Target, a type II toxin-antitoxin system RelE/ParE family toxin from Burkholderia cepacia: MQTVAYEIRFFSEQVEAGVFALPKTLTARFFALADRMEQYGPNLGKPHTRPTGDGLYEMRLKGREGSARVFYCAVVKRRIVMLHSFV
Starting binder, an antibody Fv made of a VH and a VL domain: VH: QVQLVQSGAEVKKPGSSVKVSCKASGGSLNYWAVGWVRQAPGQGLEWVGSVVLRFDVTNYARKFQGRVTITADKSSNIAYMELTSLRFEDTAVYYCARGWGHIDLETLQLRSLSFAVWGQGTTVTVSS VL: QSALTQPPSASGSPGQSVTISCTGTYNTIENNNSVSWYQQHAGKVPKLMIFELDMRQSGVPDRFSGSKSGNTASLTVSGLQAEDEADYYCSSWDLSLNVLVFGGGTKLTVL

Predicted structure:
């Protein structure tokens, strides 16, 4: 089966820095999920991701340090753009 | 899914150099860690080094310091490992791998490293 | 001199549990939760099973789990199955040397 690749982007350097500043296991979970998003697209399904309406998606990160959320959208040309992260 | 496809097998003489390439498709190298891990015949896994291209963070195993160079080109999505002054004990399968690591943004120091996607391996044989 | 020591072999019968140890130092295991575990079947490329000590990679069954006590990390394989027969490697980032270290590997045999 031929898979169609998605490209992960950050909206800004501020958003990028926010993700890299998350606690270590949450950042690791982010990249593990982003790796799957490249293959399967923006919606990996619960409990990892969900649509939030208005064309937005929410990624939930859970690890030993607690939890965090990353909001993102899918745009044209198979791009997934990370918009905001918070604890 | 990202796939890593490596250049073909190499047969080299002692004292020479080898440069192995690793092309990523279906995913980017820019935000991930790209590393090289080798496995000599019948032996375990041995880390050679890695780069996190976005922040230009490069680390090498101490035994390869001075004779290995690891680079990546985000426009072509190709990573490279060049190993010089080859010895018989460098005979191994060399894997490229993509994964992630936690970088402390204040110090630009890597604090963790894991590899999720692996290339098929490149056999490098050093013989006279 | 390996910074991470694994037993060279381990074995168990189908349905049982096996634990593979990975002993390091303060800077590789005790003060560090960056332990990963890799599975390698004969003739195949390594596969990431566990990262960040106890987080399972996508597609890895929940019968694989990671933990640590002191400077020893452990991979536990419960409900042992024939396909679990493989070599297993731990790895960790050495915080003092800034290098990735692999254990010597453990050959898991399913009896």
């Amino acid at each position: 089966m031929q898979t169609v690749a998605y490209e992960i982007r950050f909206f800004s350097e501020q958003v990028e820095a926010g993700v890299f500043a998350l606690p270590k296991t949450l950042t690791a979970r982010f990249f593990a999920l982003a790796d799957r998003m490249e293959q399967y697209g923006p919606n990996l399904g619960k409990p990892h991701t969900r649509p939030t309406g208005d064309g937005l998606y929410e990624m939930r990160l859970k690890g030993r340090e607690g939890s965090a959320r990353v909001f993102y959208c899918a745009v044209v040309k198979r791009r997934i753009v990370m918009l905001h992260s918070f604890v | 899914q990202v796939q890593l496809v490596q250049s073909g097998a190499e047969v080299k003489k002692p004292g020479s150099s080898v440069k192995v390439s690793c092309k990523a498709s279906g995913g980017s190298l820019n935000y991930w860690a790209v590393g090289w891990v080798r496995q000599a015949p019948g032996q375990g896994l041995e880390w050679v080094g890695s780069v996190v291209l976005r922040f230009d963070v490069t680390n090498y195993a101490r035994k390869f310091q001075g004779r290995v160079t690891i680079t990546a080109d985000k426009s072509s999505n190709i990573a490279y490992m060049e190993l010089t002054s080859l010895r018989f004990e460098d005979t191994a399968v060399y894997y490229c791998a993509r994964g992630w690591g936690h970088i402390d943004l204040e110090t630009l120091q890597l604090r963790s490293l894991s590899f999720a996607v692996w290339g098929q391996g490149t056999t490098v044989t050093v013989s006279s | 001199q390996s910074a991470l020591t694994q037993p060279p072999s381990a074995s168990g019968s189908p349905g049982q549990s096996v634990t593979i140890s990975c002993t390091g130092t303060y800077n590789t295991i005790e003060n560090n939760n960056s332990v990963s575990w890799y599975q390698q079947h004969a003739g195949k490329v390594p596969k990431l099973m566990i990262f960040e000590l106890d987080m399972r990679q996508s597609g890895v069954p929940d019968r694989f789990s990671g933990s640590k006590s002191g400077n020893t990390a452990s991979l536990t394989v419960s409900g042992l199955q024939a396909e679990d027969e493989a070599d297993y490697y731990c790895s960790s980032w050495d915080l003092s040397l800034n290098v990735l270290v692999f254990g010597g590997g453990t050959k898991l045999t399913v009896l």

Residues were numbered sequentially along each chain. Every structure and every statement about binding here was computed, and nothing was measured in the laboratory.

The site lay mainly on helical parts of the toxin, with strand and loop residues at its edges, and it was chemically mixed. Toxin Phe10, Phe20, Phe31, Ala28 and Ala32 offered greasy surface, toxin Glu16, Asp35 and Glu38 offered negative charge, and toxin Lys24, Arg29, Arg36 and Arg64 offered positive charge. VH covered most of the acidic and aromatic surface: Arg54 paired with toxin Glu16, Arg98 paired with toxin Asp35 and Glu38, and Tyr31, Trp32, Phe55, Trp100 and Leu105 supplied packing. VL faced the basic side, where Glu52 paired with toxin Lys24, Asp54 paired with toxin Arg64, and Phe51 rested on the two alanines. The starting design served as the first template.

The first mutant carried VH Trp100Phe; relative to the template, predicted binding deteriorated badly. In CDR-H3, Trp100 had packed against toxin Ala28, Phe31 and Ala32. The mutant's interface was not modelled with confidence, so no replacement contacts could be read. Phe is aromatic but smaller than Trp, and it may have filled this surface less well.

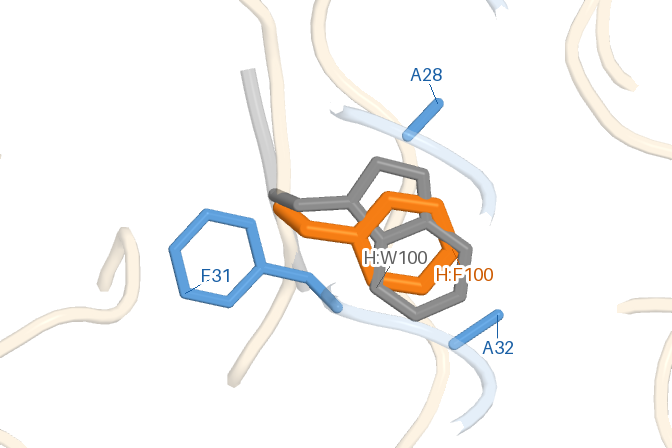
VH Trp100Phe beside toxin Ala28, Phe31 and Ala32, with the old side chain in gray, the new one in orange and the toxin residues in blue. In every panel, a dashed line is a polar contact in that particular model; some don't hold up in repeat predictions, and the text doesn't count them.

VH Tyr31Val probably impaired predicted binding, and by a large margin. Tyr31, in CDR-H1, had packed on toxin Phe10 and Glu16 in the template. The model gave no trustworthy placement for the mutant. Val lacks the aromatic ring and is much smaller, which likely cost coverage of this part of the toxin.

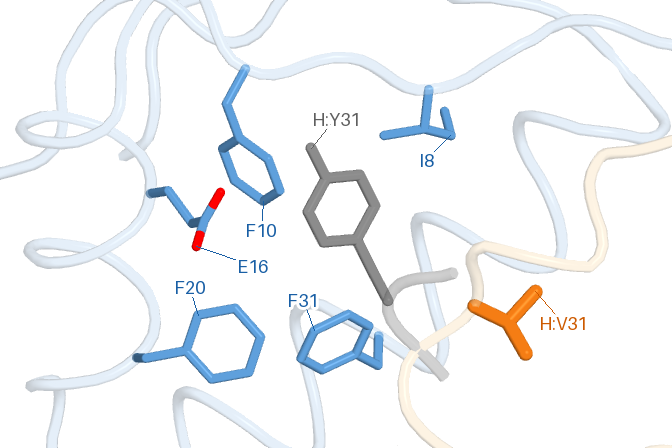
VH Tyr31Val, laid onto the earlier design's pose, near toxin Ile8, Phe10, Glu16, Phe20 and Phe31.

With VH Arg54Leu, the mutant was expected to fall far short of the template in binding the toxin. Arg54 sits in CDR-H2, where it had both packed on toxin Glu16 and formed a salt bridge with it. Leu carries no charge and could not replace that salt bridge, a plausible reason for the predicted loss. The interface was again too uncertain to show what Leu did instead.

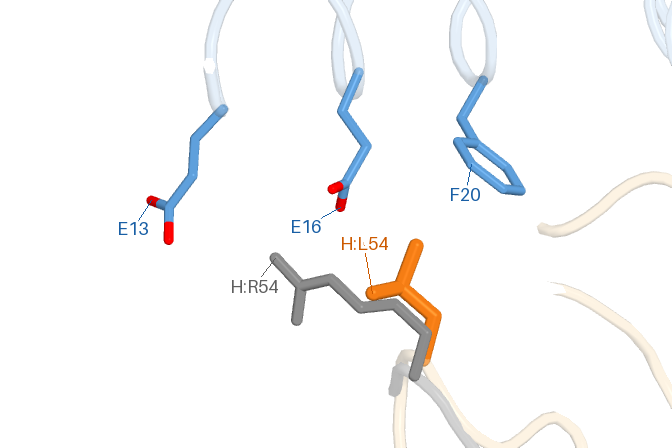
VH Arg54Leu, laid onto the earlier design's pose, near toxin Glu13, Glu16 and Phe20.

VH Arg54Lys was scored at the same position, and the predicted verdict was neutral. Lys54 kept both the packing on toxin Glu16 and the salt bridge with it, so the preserved positive charge probably explains the result. On the VL side, the Arg56 backbone gained a hydrogen bond to toxin Arg29, while Glu52 lost its packing on toxin Lys24. The template stayed as it was, with Arg54.

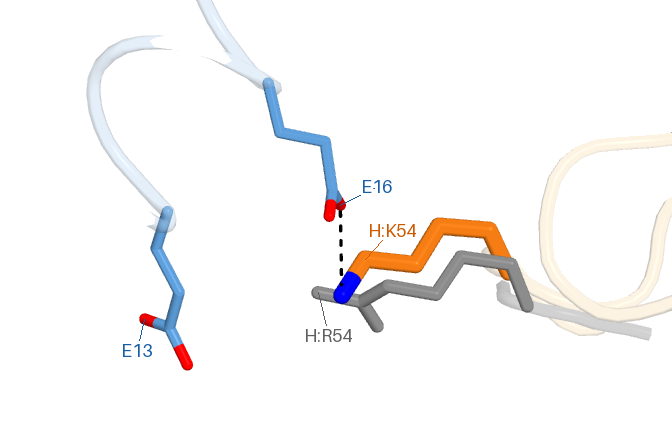
VH Arg54Lys facing toxin Glu13 and Glu16.

VL Phe51Trp was predicted to leave the binder holding the toxin much less tightly. Phe51 is a framework residue beside CDR-L2, and in the template it packed on toxin Ala28 and Ala32. No reliable pose emerged for the mutant. Trp is bulkier than Phe, and the extra size may not have been accommodated against this surface.

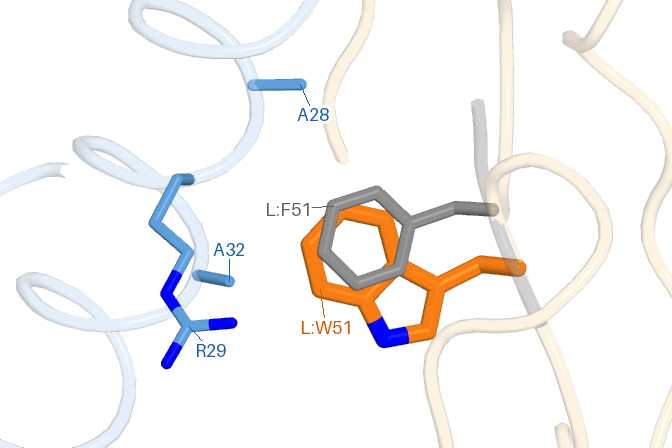
VL Phe51Trp next to toxin Ala28, Arg29 and Ala32.

The next mutant carried VH Arg54Trp; relative to the template, predicted binding deteriorated severely. The swap exchanged the charged partner of toxin Glu16 for a large, neutral aromatic side chain. The pose could not be modelled confidently, but the loss of positive charge opposite toxin Glu16 is the likeliest reason, as it was for Leu.

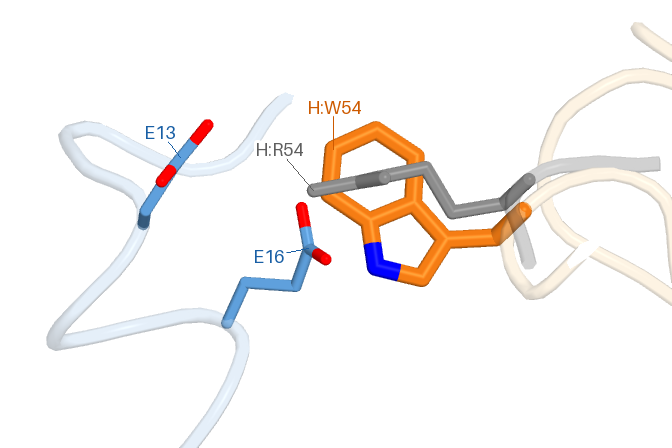
VH Arg54Trp, laid onto the earlier design's pose, near toxin Glu13 and Glu16.

VH Arg111Gln probably improved predicted binding, and the mutant became the new template. Residue 111, in CDR-H3, only grazed toxin Lys24 both before and after the swap. Removing a positive charge close to a toxin lysine may have relieved some repulsion. Nearby, VH His102 began to pack on toxin Pro23 and VH Ser112 on toxin Lys24, whereas VL Glu52 lost packing on toxin Lys24 and VL Met55 lost packing on toxin Thr25.

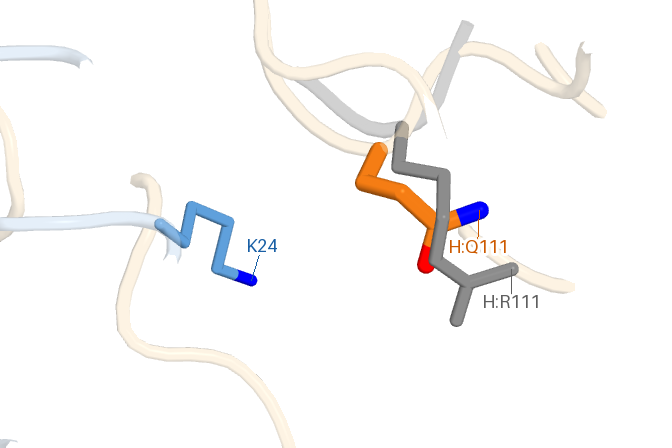
VH Arg111Gln near toxin Lys24.

With VH Leu105Asn, the mutant was expected to fall short of the template in binding the toxin. Leu105, in CDR-H3, had packed on toxin Phe20 and Ala21, and Asn105 made only marginal contact with the same two residues. A polar amide is a poor match for this greasy surface, which probably accounts for the predicted loss. VL Glu52 regained packing on toxin Lys24, while VH Ser112 gave up its own.

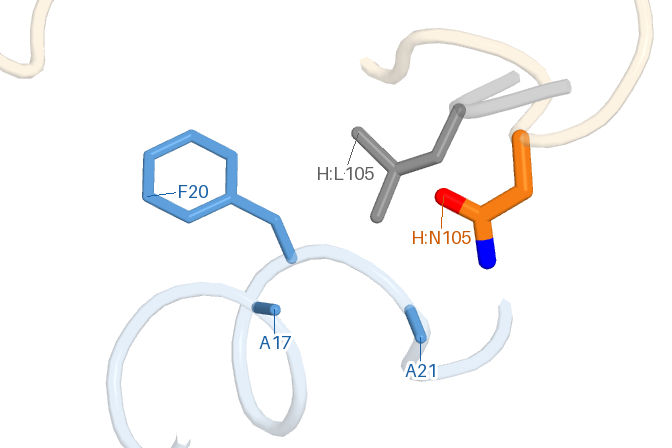
VH Leu105Asn near toxin Ala17, Phe20 and Ala21.

VH Gly26Asn/Ser28Gly was scored as a pair, and the predicted verdict was neutral. Both positions are in CDR-H1, at the edge of the site. Gly26 had only skimmed toxin Ala5 and Glu38, whereas Asn26 packed on toxin Ala5; residue 28 stayed in slight contact with toxin Glu38 throughout. VL Met55 also packed on toxin Thr25 again. These small peripheral gains apparently added little, and the template was kept.

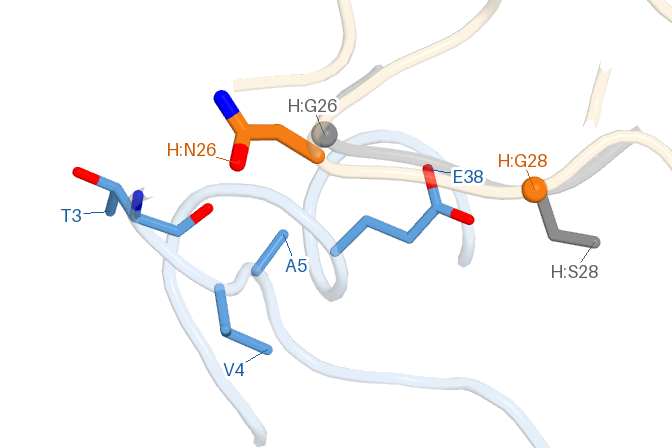
VH Gly26Asn/Ser28Gly near toxin Thr3, Val4, Ala5 and Glu38.

VL Asn33Asp was predicted to leave the binder holding the toxin more tightly, and the swap was carried forward. Asn33, in CDR-L1, had packed on toxin Arg64. Asp33 kept that packing and added a salt bridge, so the new negative charge facing a toxin arginine is the likely source of the predicted gain. VL Met55 also gained packing on toxin Thr25, and VH Ser112 lost contact with toxin Lys24.

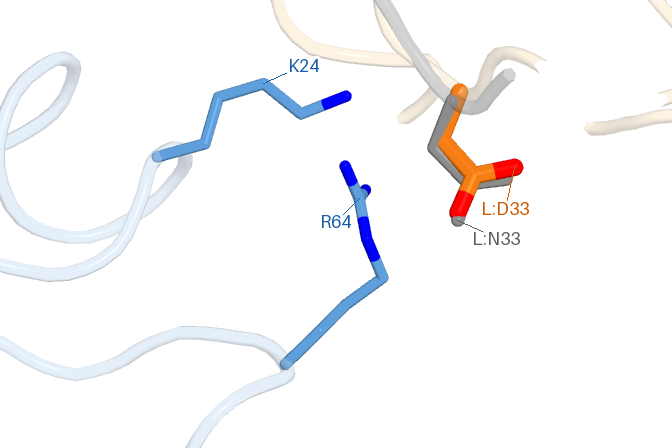
VL Asn33Asp near toxin Lys24 and Arg64.

The following mutant carried VH Val52Tyr; relative to the template, predicted binding persisted essentially unchanged. Val52, in CDR-H2, had no steady contact with the toxin. Tyr52 reached toxin Phe20 and Phe31 but only brushed against them, which may be why the larger aromatic side chain brought no benefit. The template was not altered.

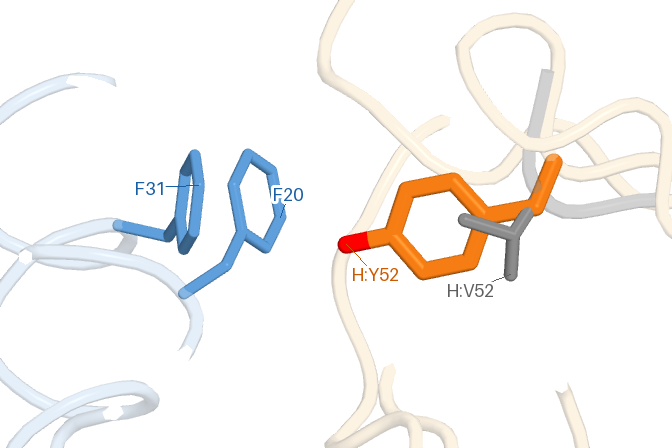
VH Val52Tyr near toxin Phe20 and Phe31.

VH Arg54Tyr probably impaired predicted binding, again by a wide margin. Tyr54 was far from idle: it packed on toxin Glu16 and Phe20 and formed a hydrogen bond with toxin Glu16, and VH Tyr31 gained a hydrogen bond to that glutamate too. The salt bridge was gone, however, and neutral hydrogen bonding seemingly did not make up for it. VH Leu105 also lost packing on toxin Phe20, and VL Met55 lost packing on toxin Arg29.

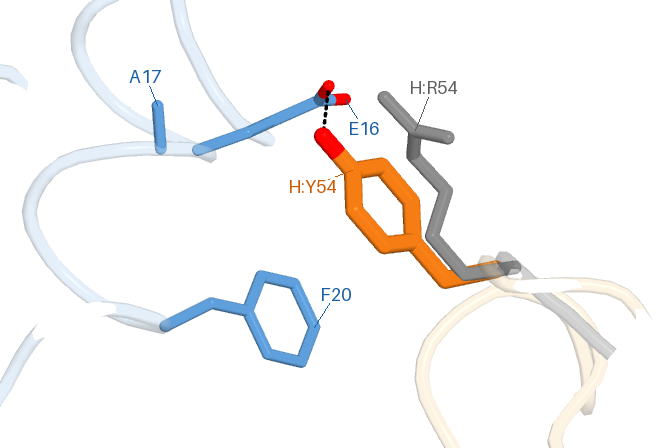
VH Arg54Tyr near toxin Glu16, Ala17 and Phe20.

With VH His102Ile/VL Ser34Val, the mutant was expected to fall short of the template in binding the toxin. His102, in CDR-H3, had packed on toxin Pro23 and Lys24 and hydrogen-bonded to toxin Thr27; Ile102 packed on toxin Lys24, Thr27 and Ala28. Ser34, in CDR-L1, had hydrogen-bonded to toxin Lys24, which Val34 merely packed against. Both swaps traded polar contacts for greasy ones, a likely cause, though their shares could not be separated. VL Glu52 also lost its salt bridge with toxin Arg64.

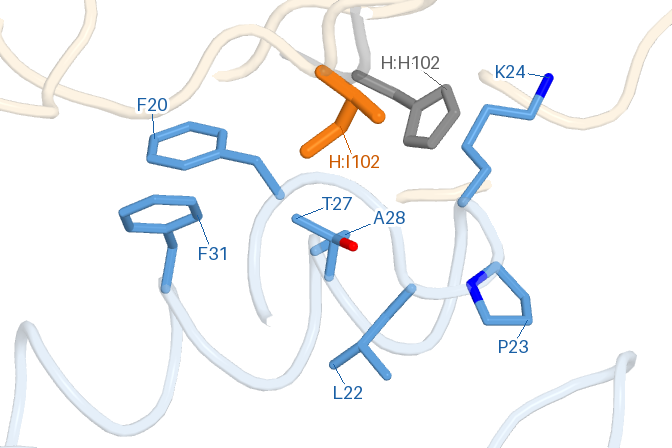
VH His102Ile from the His102Ile/Ser34Val mutant, near toxin Phe20, Leu22, Pro23, Lys24, Thr27, Ala28 and Phe31.

VH Gly26Met/VL Phe51Tyr was scored together, and the predicted verdict was neutral. Met26 packed on toxin Ala5, which Gly26 had barely met, and Tyr51 kept the packing of Phe51 on toxin Ala28 and Ala32. VH Val2 gained packing on toxin Glu38 and Gln39, and VH Trp32 gained packing on toxin Glu38. The contacts do not explain why these additions brought no predicted gain. The template remained in place.

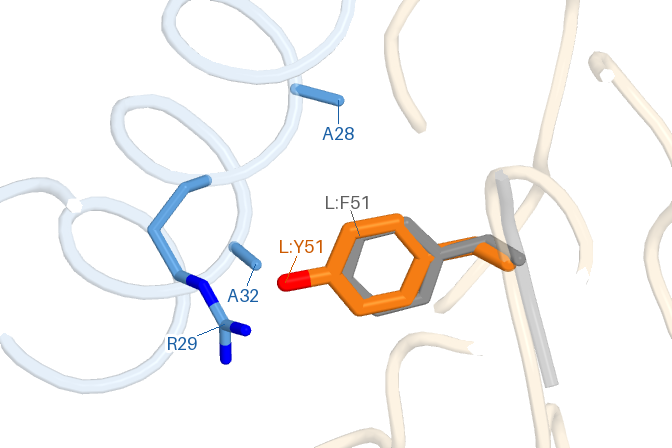
VL Phe51Tyr from the Gly26Met/Phe51Tyr mutant, near toxin Ala28, Arg29 and Ala32.

VH Gly27Val/Asn30Arg was predicted to leave the binder holding the toxin more tightly, and both swaps entered the template. Both residues are in CDR-H1. Gly27 had just touched toxin Glu38, and the larger Val27 packed on it, which may have helped; residue 30 had no steady toxin contact before or after. VH Val2 and Trp32 also packed on toxin Glu38, and VL Phe51 on toxin Arg29, while VL Ser58 lost its hydrogen bond to toxin Arg36. The pair was never split, so neither swap can take the credit alone.

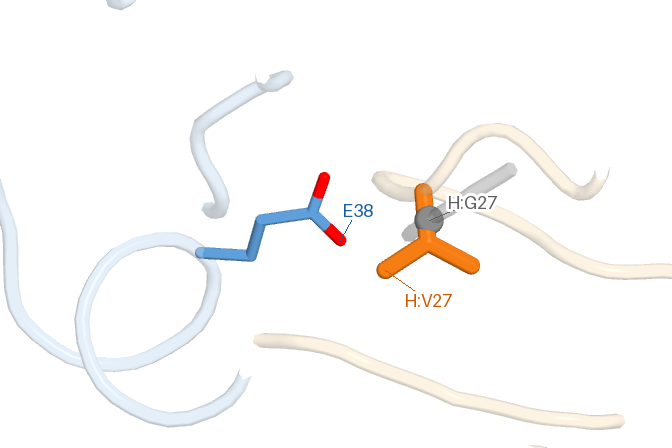
VH Gly27Val from the Gly27Val/Asn30Arg mutant, near toxin Glu38.

A further mutant carried VH Arg54Ile; relative to the template, predicted binding deteriorated drastically. In this template, Arg54 packed on toxin Glu16 and Phe20 and held its salt bridge with toxin Glu16. Ile54 kept the packing on both residues but lost the salt bridge, which points to charge as the missing element. VH Val2 also lost its contact with toxin Glu38.

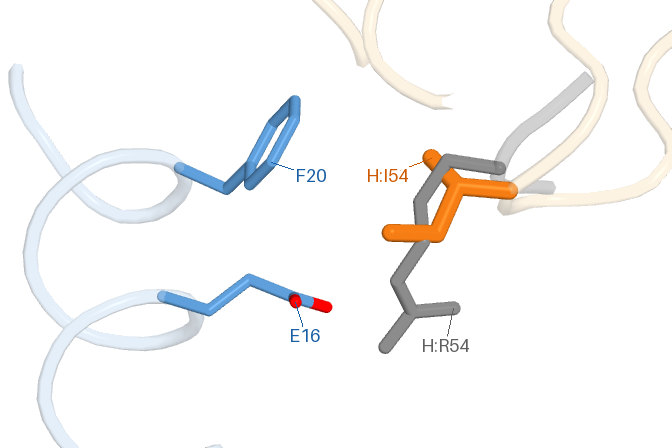
VH Arg54Ile near toxin Glu16 and Phe20.

The best design overall was therefore the template with VH Arg111Gln, VL Asn33Asp and VH Gly27Val/Asn30Arg, predicted to bind far better than the starting design: VH: QVQLVQSGAEVKKPGSSVKVSCKASGVSLRYWAVGWVRQAPGQGLEWVGSVVLRFDVTNYARKFQGRVTITADKSSNIAYMELTSLRFEDTAVYYCARGWGHIDLETLQLQSLSFAVWGQGTTVTVSS VL: QSALTQPPSASGSPGQSVTISCTGTYNTIENNDSVSWYQQHAGKVPKLMIFELDMRQSGVPDRFSGSKSGNTASLTVSGLQAEDEADYYCSSWDLSLNVLVFGGGTKLTVL

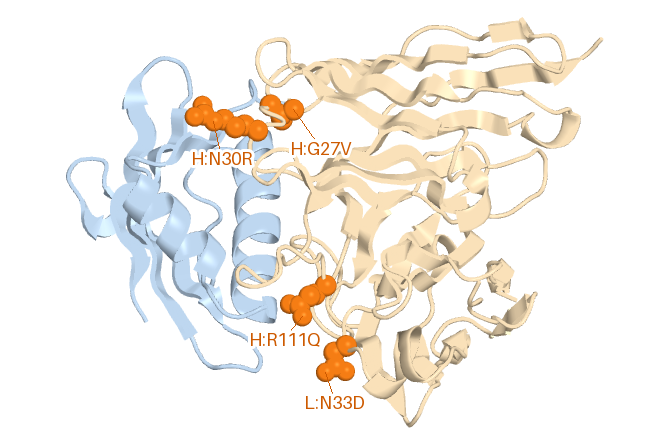
The whole final complex, with the toxin in pale blue, the binder in pale orange and the side chains that differ from the start shown as orange spheres.

Taken together, the predictions favored a binder that matched charge on both sides of this site and kept its greasy contacts well fitted. Opposite toxin Glu16, VH position 54 needed a positive charge: Arg and Lys were predicted to perform about equally, while Leu, Trp, Tyr and Ile were all predicted to bind far less well, even where packing or a hydrogen bond remained. Opposite toxin Arg64, an acid at VL position 33 was favored over Asn. Near toxin Lys24, Gln was favored over Arg at VH position 111, so surplus positive charge is best avoided there.

For the greasy surface, the predictions favored Trp over Phe at VH position 100, Tyr over Val at VH position 31 and Leu over Asn at VH position 105. At VL position 51, Phe was favored over Trp, and Tyr appeared tolerable, although it was tried only alongside another swap. Keeping VH His102 and VL Ser34 looked prudent, but they were changed together, so it is unclear which mattered. At the CDR-H1 edge, Val27 with Arg30 was favored as a pair, whereas the swaps tried at Gly26, each made with a partner, brought no predicted gain. Extra contact at the rim was no guarantee of stronger predicted binding.